The target was a bacterial DUF3127 domain-containing protein: MFKISGILKVKNDTVQVSEKFSKREFVLTDNASMYPQDIMFQLTQDKCSLIDGFNMQDQIEVSFNLRGREWTSPQGEVKYFNTLEAWRIEKVGTPSMGGGIPSGGPTAMSLDPIATPSASTAPSDDDDLPF

The starting design was a 74-residue helical minibinder: SFVERIIEILINLLAEAILNGNFRRASYYAYRGFRLVKRYGASERLKRLLINNLEFANFIFRDEEFEKYVEELQ

A model of the two together, with the target as the first chain:
Amino acid sequence: MFKISGILKVKNDTVQVSEKFSKREFVLTDNASMYPQDIMFQLTQDKCSLIDGFNMQDQIEVSFNLRGREWTSPQGEVKYFNTLEAWRIEKVGTPSMGGGIPSGGPTAMSLDPIATPSASTAPSDDDDLPF
Amino acid sequence: SFVERIIEILINLLAEAILNGNFRRASYYAYRGFRLVKRYGASERLKRLLINNLEFANFIFRDEEFEKYVEELQ
Repeated sequence: MFKISGILKVKNDTVQVSEKFSKREFVLTDNASMYPQDIMFQLTQDKCSLIDGFNMQDQIEVSFNLRGREWTSPQGEVKYFNTLEAWRIEKVGTPSMGGGIPSGGPTAMSLDPIATPSASTAPSDDDDLPF
Repeated sequence: SFVERIIEILINLLAEAILNGNFRRASYYAYRGFRLVKRYGASERLKRLLINNLEFANFIFRDEEFEKYVEELQ
């Protein structure tokens, strides 16, 4: 079981990858060290809605699996592709007195206009892969 | 052979389509490469390279068509 906590930095829209497969990417910033790490996760299929209840800058805990595949290019080069596939997201921290934000769940503040998915983040130019 | 050259080109185009996230092109090139290998055969190297890239397409797009092609080529 893999878990990491951090700050929700980017929430992209759900993308239809193929006729039967949809995914949704989000980015968590891990500030555990002096050098922040921006880590991309993906949600798949019905789990794409898990991030709906979270706002940018929320402290969240992400439970995820590693997926990986060896690929041989047409030129014979071997590469390895990894993805972090999230299956559970929880809010971390104490609810504010003024906010009424529930602790420990991906609930409550979903569908807030500020919480709408970030649109149109282009894939980064590193690897530029649809998974 | 000439057909094998075409299969190599299709594998290149398939790989590019996968890396660019282009499902429709990947589906098209996968189908074309599959059909040529099925009808005319290919060296073991080309057949394995096509299978590897079909499996990669399935990893990316999660569409059973690619797995079906792999099963029929084995």

The site lay across the target's strands and adjoining loops. At one end, target Trp71, Pro74 and Phe81 offered a largely nonpolar surface to the binder's first and third helices. The third helix continued over target Arg67, Gly68 and Arg69 toward Val17 and Ser18, and the loop after it reached target Phe21 and Glu85.

All structures and binding outcomes here were computational estimates, and none was measured. Each variant was built on the incumbent, the best design up to that point, and compared with it.

## Variant 1: Methionine at 59

Mutating the binder's phenylalanine 59 to methionine was predicted to impair binding. From the third helix, Phe59 had covered target Arg67, Gly68 and Arg69. Methionine kept Arg69 and reached target Phe81, but left the other two as the binder shifted. A flat ring probably suited this stretch of strand better than a flexible chain.

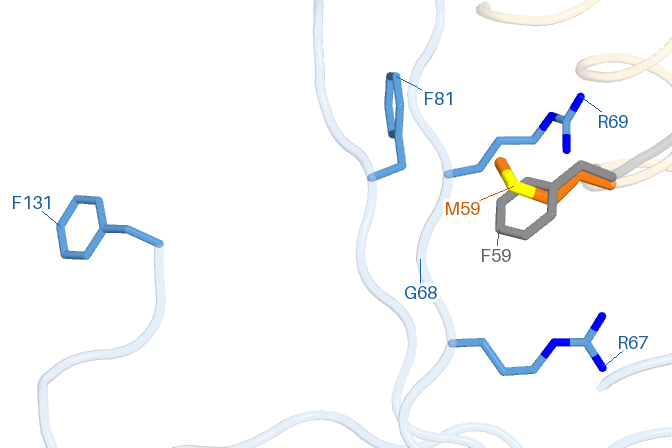
Phenylalanine 59 (gray) to methionine (orange), with target residues including Arg67, Gly68, Arg69 and Phe81 in blue. The close-ups each come from a single predicted structure, whose polar contacts are dashed; the discussion ignores those that don't recur across predictions.

## Variant 2: Methionine at 56

Changing phenylalanine 56 to methionine, one helical turn earlier, left predicted affinity about the same, and the incumbent stayed. Methionine preserved the ring's contacts with target Trp71 and Phe81 and added Arg69, although the binder lost some packing around target Thr72 and Pro74. Another sizeable hydrophobic side chain could apparently do this job.

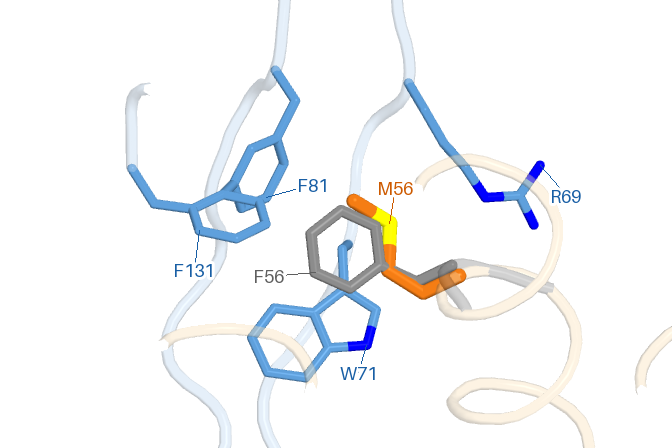
Phenylalanine 56 to methionine, beside target Arg69, Trp71 and Phe81.

## Variant 3: Positions 49 and 56

Pairing leucine 49 to alanine with phenylalanine 56 to tryptophan gave a design that ranked far lower. Leu49 had rested against target Thr72 and Pro74, and Phe56 against Trp71 and Phe81. The variant could not be placed reliably on the target, so neither lost packing at 49 nor extra bulk at 56 could be singled out.

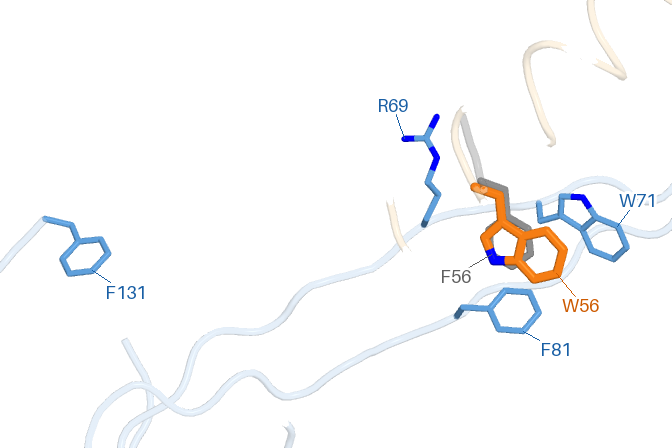
Phenylalanine 56 to tryptophan, with target Arg69, Trp71 and Phe81.

## Variant 4: Tryptophan at 59

With the mutation of phenylalanine 59 to tryptophan, predicted affinity rose, making this the new incumbent. Trp59 still covered target Arg67, Gly68 and Arg69, but also reached Phe81 and Thr83 and made a backbone hydrogen bond to Arg67. Glycine leaves a strand's backbone exposed, and the broader ring plausibly filled that space more completely.

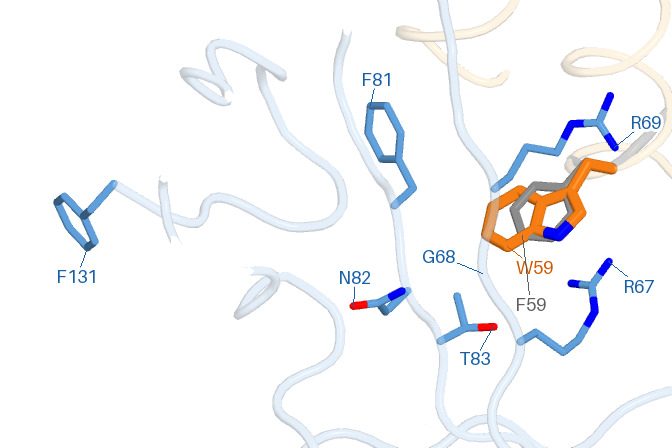
Phenylalanine 59 to tryptophan, with target Arg67, Gly68, Arg69, Phe81 and Thr83.

## Variant 5: Positions 49 and 61

A variant combining leucine 49 to tyrosine and phenylalanine 61 to arginine was predicted to bind much more weakly. The mutations sat toward opposite ends of the third helix. Tyr49 kept target Pro74 but lost Thr72, while Arg61 kept target Val17 but lost the packing and backbone hydrogen bond with Ser18. The binder shifted, and its Phe23 left target Ser18 and Glu19. Either mutation could have been responsible.

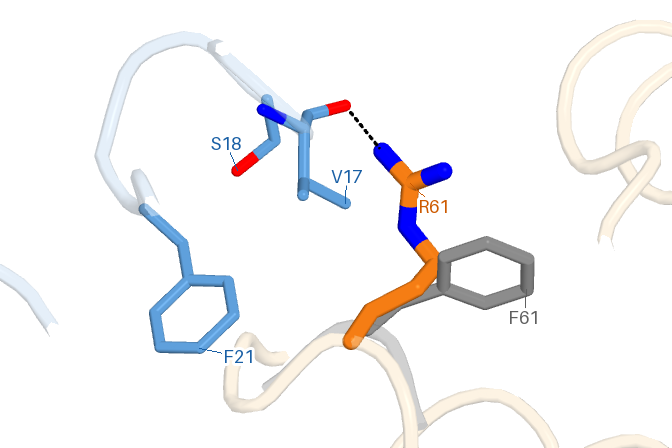
Phenylalanine 61 to arginine, near target Val17, Ser18 and Phe21.

## Variant 6: Leucine at 61

The single mutation of phenylalanine 61 to leucine was inferior by the score. The backbone hydrogen bond to target Ser18 survived, but the side chain no longer lay against Val17 and Ser18. Leucine is hydrophobic too, so the ring's reach and shape seemed to matter here.

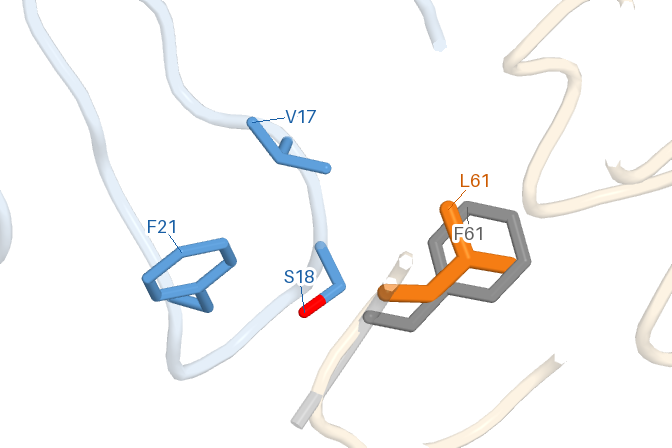
Phenylalanine 61 to leucine, near target Val17, Ser18 and Phe21.

## Variant 7: Positions 12, 53 and 55

Together, asparagine 12 to glutamine, asparagine 53 to glutamine and glutamate 55 to alanine were predicted to improve binding, and all three were carried forward. In the first helix, Gln12 stayed against target Pro74 but lost the hydrogen bond to Gln75. In the third, Ala55 gave up a salt bridge to target Arg69, while Gln53 retained hydrogen bonds to target Trp71 and the Thr72 backbone and added packing against Trp71. That packing may have helped, but no mutation was isolated.

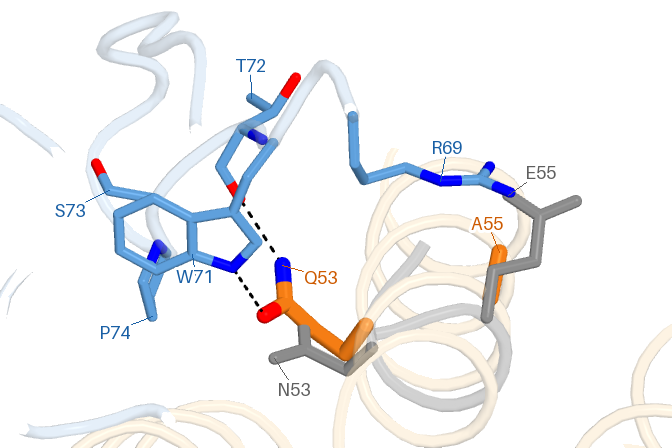
Asparagine 53 to glutamine and glutamate 55 to alanine, with target Arg69, Trp71 and Thr72.

## Variant 8: Tryptophan at 18

Mutating isoleucine 18 to tryptophan made predicted affinity fall sharply. This first-helix position had made no consistent contact with the target. The new ring reached target Trp71 and Phe81, but the binder moved on the site. The added bulk may have disturbed a patch that other binder residues already occupied.

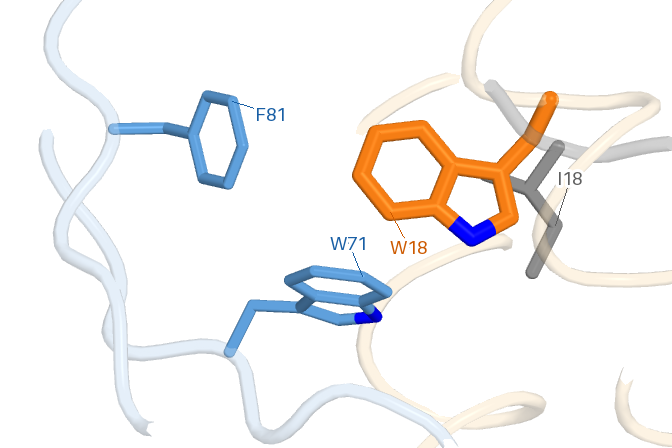
Isoleucine 18 to tryptophan, beside target Trp71 and Phe81.

## Variant 9: Positions 21 and 23

The variant with glycine 21 to glutamate and phenylalanine 23 to tryptophan ranked higher and became the incumbent. Binder Gly21, in a loop, had only grazed the end of the target chain, whereas Glu21 formed a salt bridge with target Lys23. In the second helix, Trp23 lay against target Ser18 and Glu19 as phenylalanine had. Binder Asp63 also no longer sat near the like charge of target Glu19. Better charge pairing and a broader ring could both have contributed.

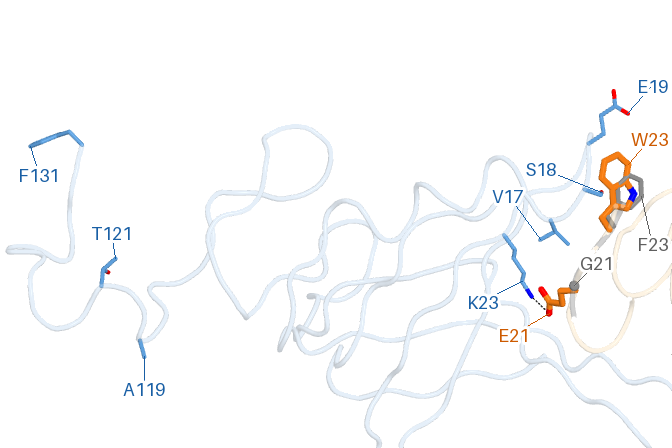
Glycine 21 to glutamate and phenylalanine 23 to tryptophan, with target Ser18, Glu19 and Lys23.

## Variant 10: Proline at 19

Changing leucine 19 to proline was predicted to impair binding severely. Leu19 had nestled against target Trp71 and Phe81, and proline held neither contact. Proline also lacks the backbone amide hydrogen that helices rely on, so it may have strained the first helix as well.

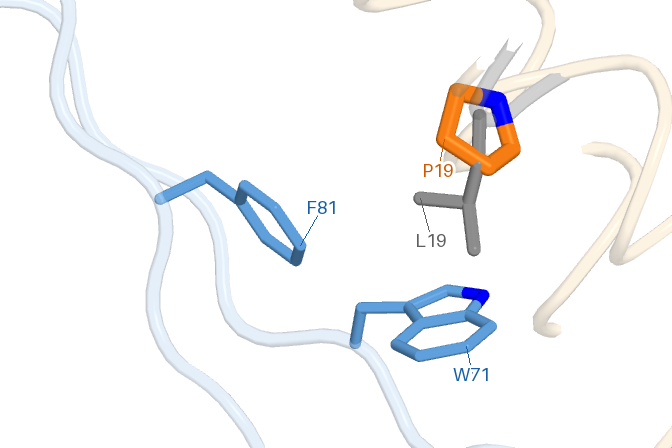
Leucine 19 to proline, beside target Trp71 and Phe81.

## Variant 11: Positions 19 and 56

Leucine 19 to alanine, combined with phenylalanine 56 to tyrosine, was far inferior by the score. The short alanine lost leucine's hold on target Trp71 and Phe81, while Tyr56 touched target Arg69, Trp71 and Phe81 as before. Missing hydrophobic bulk, an added hydroxyl or both might have caused the drop.

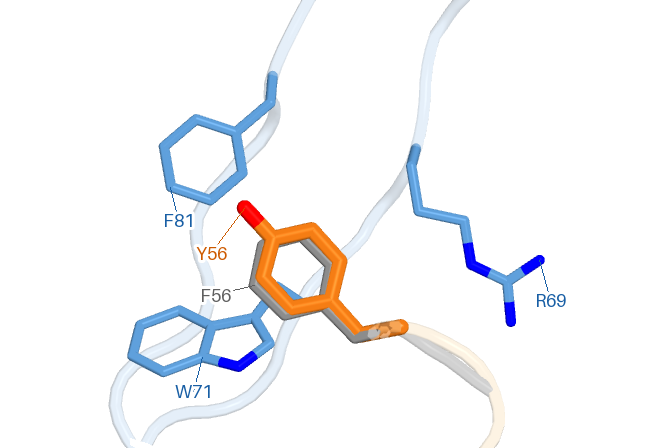
Phenylalanine 56 to tyrosine near target Arg69, Trp71 and Phe81, with the old binder overlaid on the new pose.

## Variant 12: Positions 56 and 62

When phenylalanine 56 to alanine was paired with arginine 62 to threonine, predicted affinity fell steeply. Ala56 no longer engaged target Arg69, Trp71 or Phe81. In the loop after the third helix, Thr62 touched target Lys20 and Phe21 but lacked arginine's salt bridge to Glu85. The binder shifted and lost its salt bridge to target Lys23 too. With two regions altered, the cost could not be divided between them.

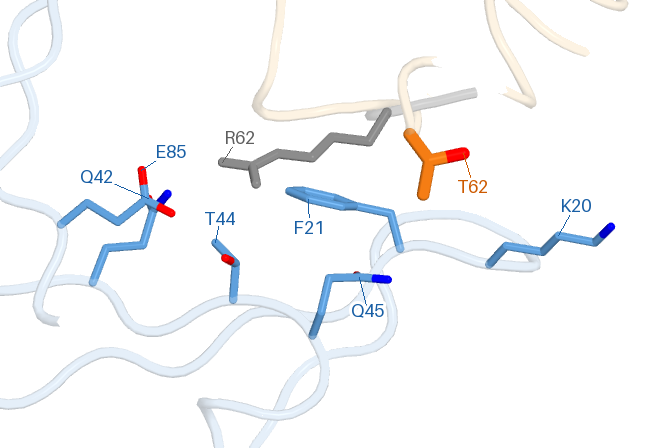
Arginine 62 to threonine, with target Lys20, Phe21 and Glu85.

## Variant 13: Glutamine at 49

Leucine 49 to glutamine ranked about level with the incumbent and was not kept. Packing against target Thr72 and Pro74 gave way to a hydrogen bond with the Pro74 backbone. At this end of the site, a polar contact appeared able to stand in for a nonpolar one.

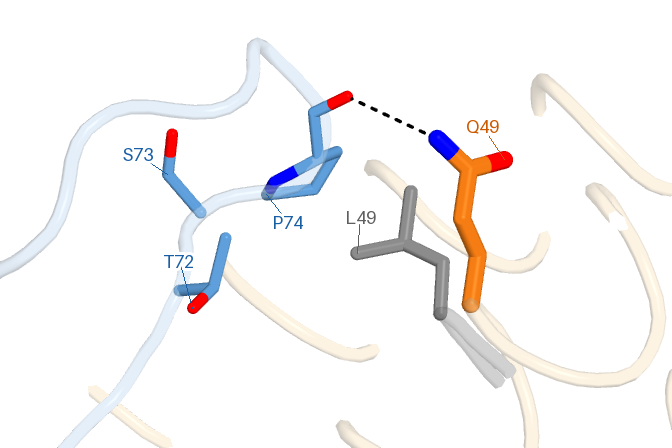
Leucine 49 to glutamine, beside target Thr72, Ser73 and Pro74.

## Variant 14: Valine at 53

After the mutation of glutamine 53 to valine, the design was predicted to bind far more weakly. Gln53 had hydrogen-bonded to target Trp71 and the Thr72 backbone while resting on the tryptophan. Valine's short, nonpolar side chain could form neither bond and only brushed Trp71. Since asparagine had also made both bonds, the amide was probably the important feature.

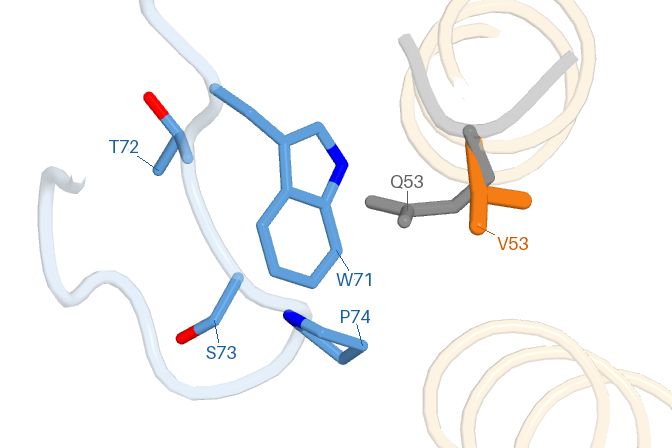
Glutamine 53 to valine, with target Trp71, Thr72, Ser73 and Pro74.

## Variant 15: Tyrosine at 62

Mutating arginine 62 to tyrosine left predicted affinity essentially unchanged, so arginine stayed. It had touched target Phe21 and paired with Glu85, though near the like charge of target Arg67. Tyrosine lay against target Phe21, Thr44, Arg67 and Glu85 and hydrogen-bonded to Gln42, Arg67 and Glu85. Those gains may have been offset by losing the salt bridge and the contacts between binder Phe61 and target Ser18.

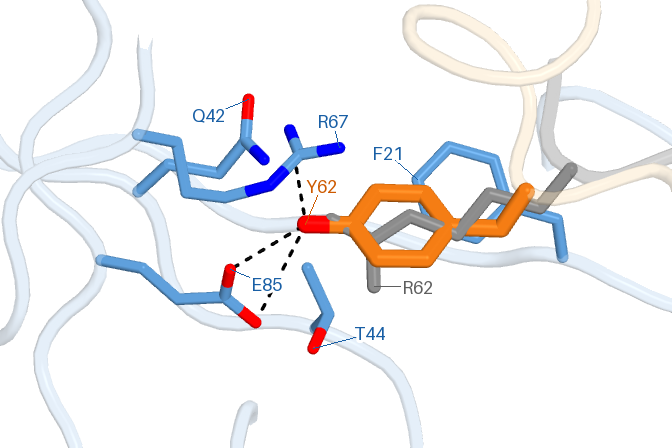
Arginine 62 to tyrosine, among target Phe21, Gln42, Thr44, Arg67 and Glu85.

## Variant 16: Histidine at 52

Asparagine 52 to histidine, in the third helix, ranked much lower. Both residues touched target Thr72 and hydrogen-bonded to its backbone, so the local contacts did not explain the result. Farther away, the first helix gained contacts with target Trp71 and Gln75 but lost one with Phe81, and the salt bridge to target Lys23 disappeared.

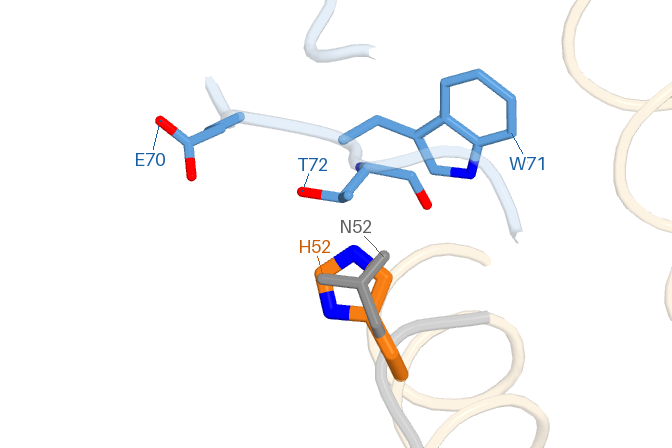
Asparagine 52 to histidine, beside target Glu70, Trp71 and Thr72.

## Variant 17: Tyrosine at 56

On its own, phenylalanine 56 to tyrosine was predicted to impair binding greatly. The ring still met target Arg69, Trp71 and Phe81, but binder Leu19 lost its contacts with the latter two. The hydroxyl may have disrupted a hydrophobic cluster that had earlier accepted methionine. This mutation alone could thus account for a large drop in variant 11, leaving the effect of Ala19 uncertain.

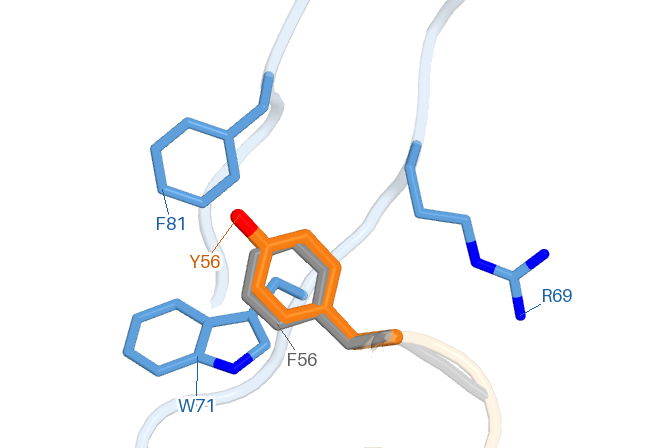
Phenylalanine 56 to tyrosine beside target Arg69, Trp71 and Phe81, with the old binder superimposed on the new pose.

## Variant 18: Leucine at 62

With arginine 62 changed to leucine, predicted affinity fell. Leucine kept target Phe21 but lost the salt bridge to Glu85, and binder Phe61 let go of target Ser18. The tyrosine variant had shared those losses while adding packing and hydrogen bonds, which suggested that leucine offered too little in exchange.

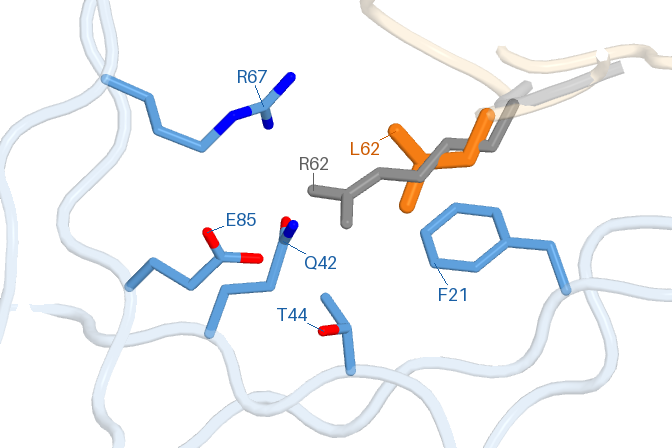
Arginine 62 to leucine, with target Phe21, Arg67 and Glu85.

## What the predictions favored

The best design overall was variant 9: SFVERIIEILIQLLAEAILNENWRRASYYAYRGFRLVKRYGASERLKRLLINQLAFANWIFRDEEFEKYVEELQ

It carried Gln12, Glu21, Trp23, Gln53, Ala55 and Trp59, ranked far higher than the starting design, and had a confidently predicted interface.

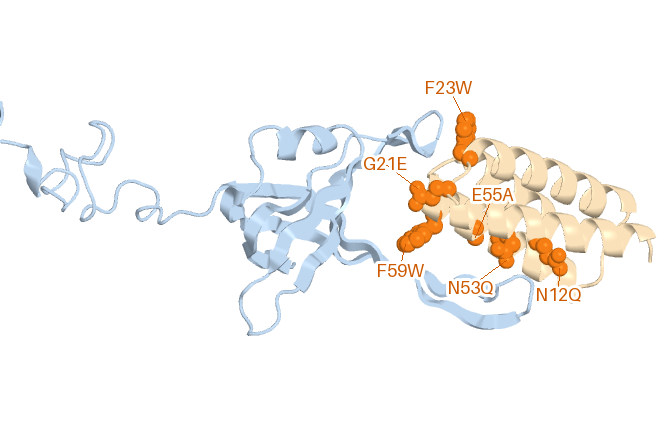
The final complex, with the target in pale blue, the binder in pale orange and side chains that differ from the start as orange spheres.

The predictions favored a close hydrophobic fit around target Trp71 and Phe81, supplied by binder Leu19 and Phe56, with methionine tolerated at 56. Beside that cluster, they favored amides at binder positions 52 and 53, both hydrogen-bonding to the target's Thr72 backbone and the latter also to Trp71. Along the strands, aromatic rings did best: tryptophan at 59 over target Arg67 to Arg69, and phenylalanine at 61 against target Val17 and Ser18.

Around the edges, binder Glu21 and Trp23 were favored as a pair, facing target Lys23, Ser18 and Glu19. Position 62 did best with arginine or tyrosine, each able to touch target Phe21 and make a polar contact with Glu85. Position 49 accepted leucine or glutamine.

The predictions argued against tryptophan at 18, proline at 19, histidine at 52, valine at 53, tyrosine at 56 and leucine at 62, and against swapping the rings at 59 and 61 for nonaromatic chains. Extra contacts alone were a poor guide, and the favored designs added theirs while preserving the fit around target Trp71 and Phe81.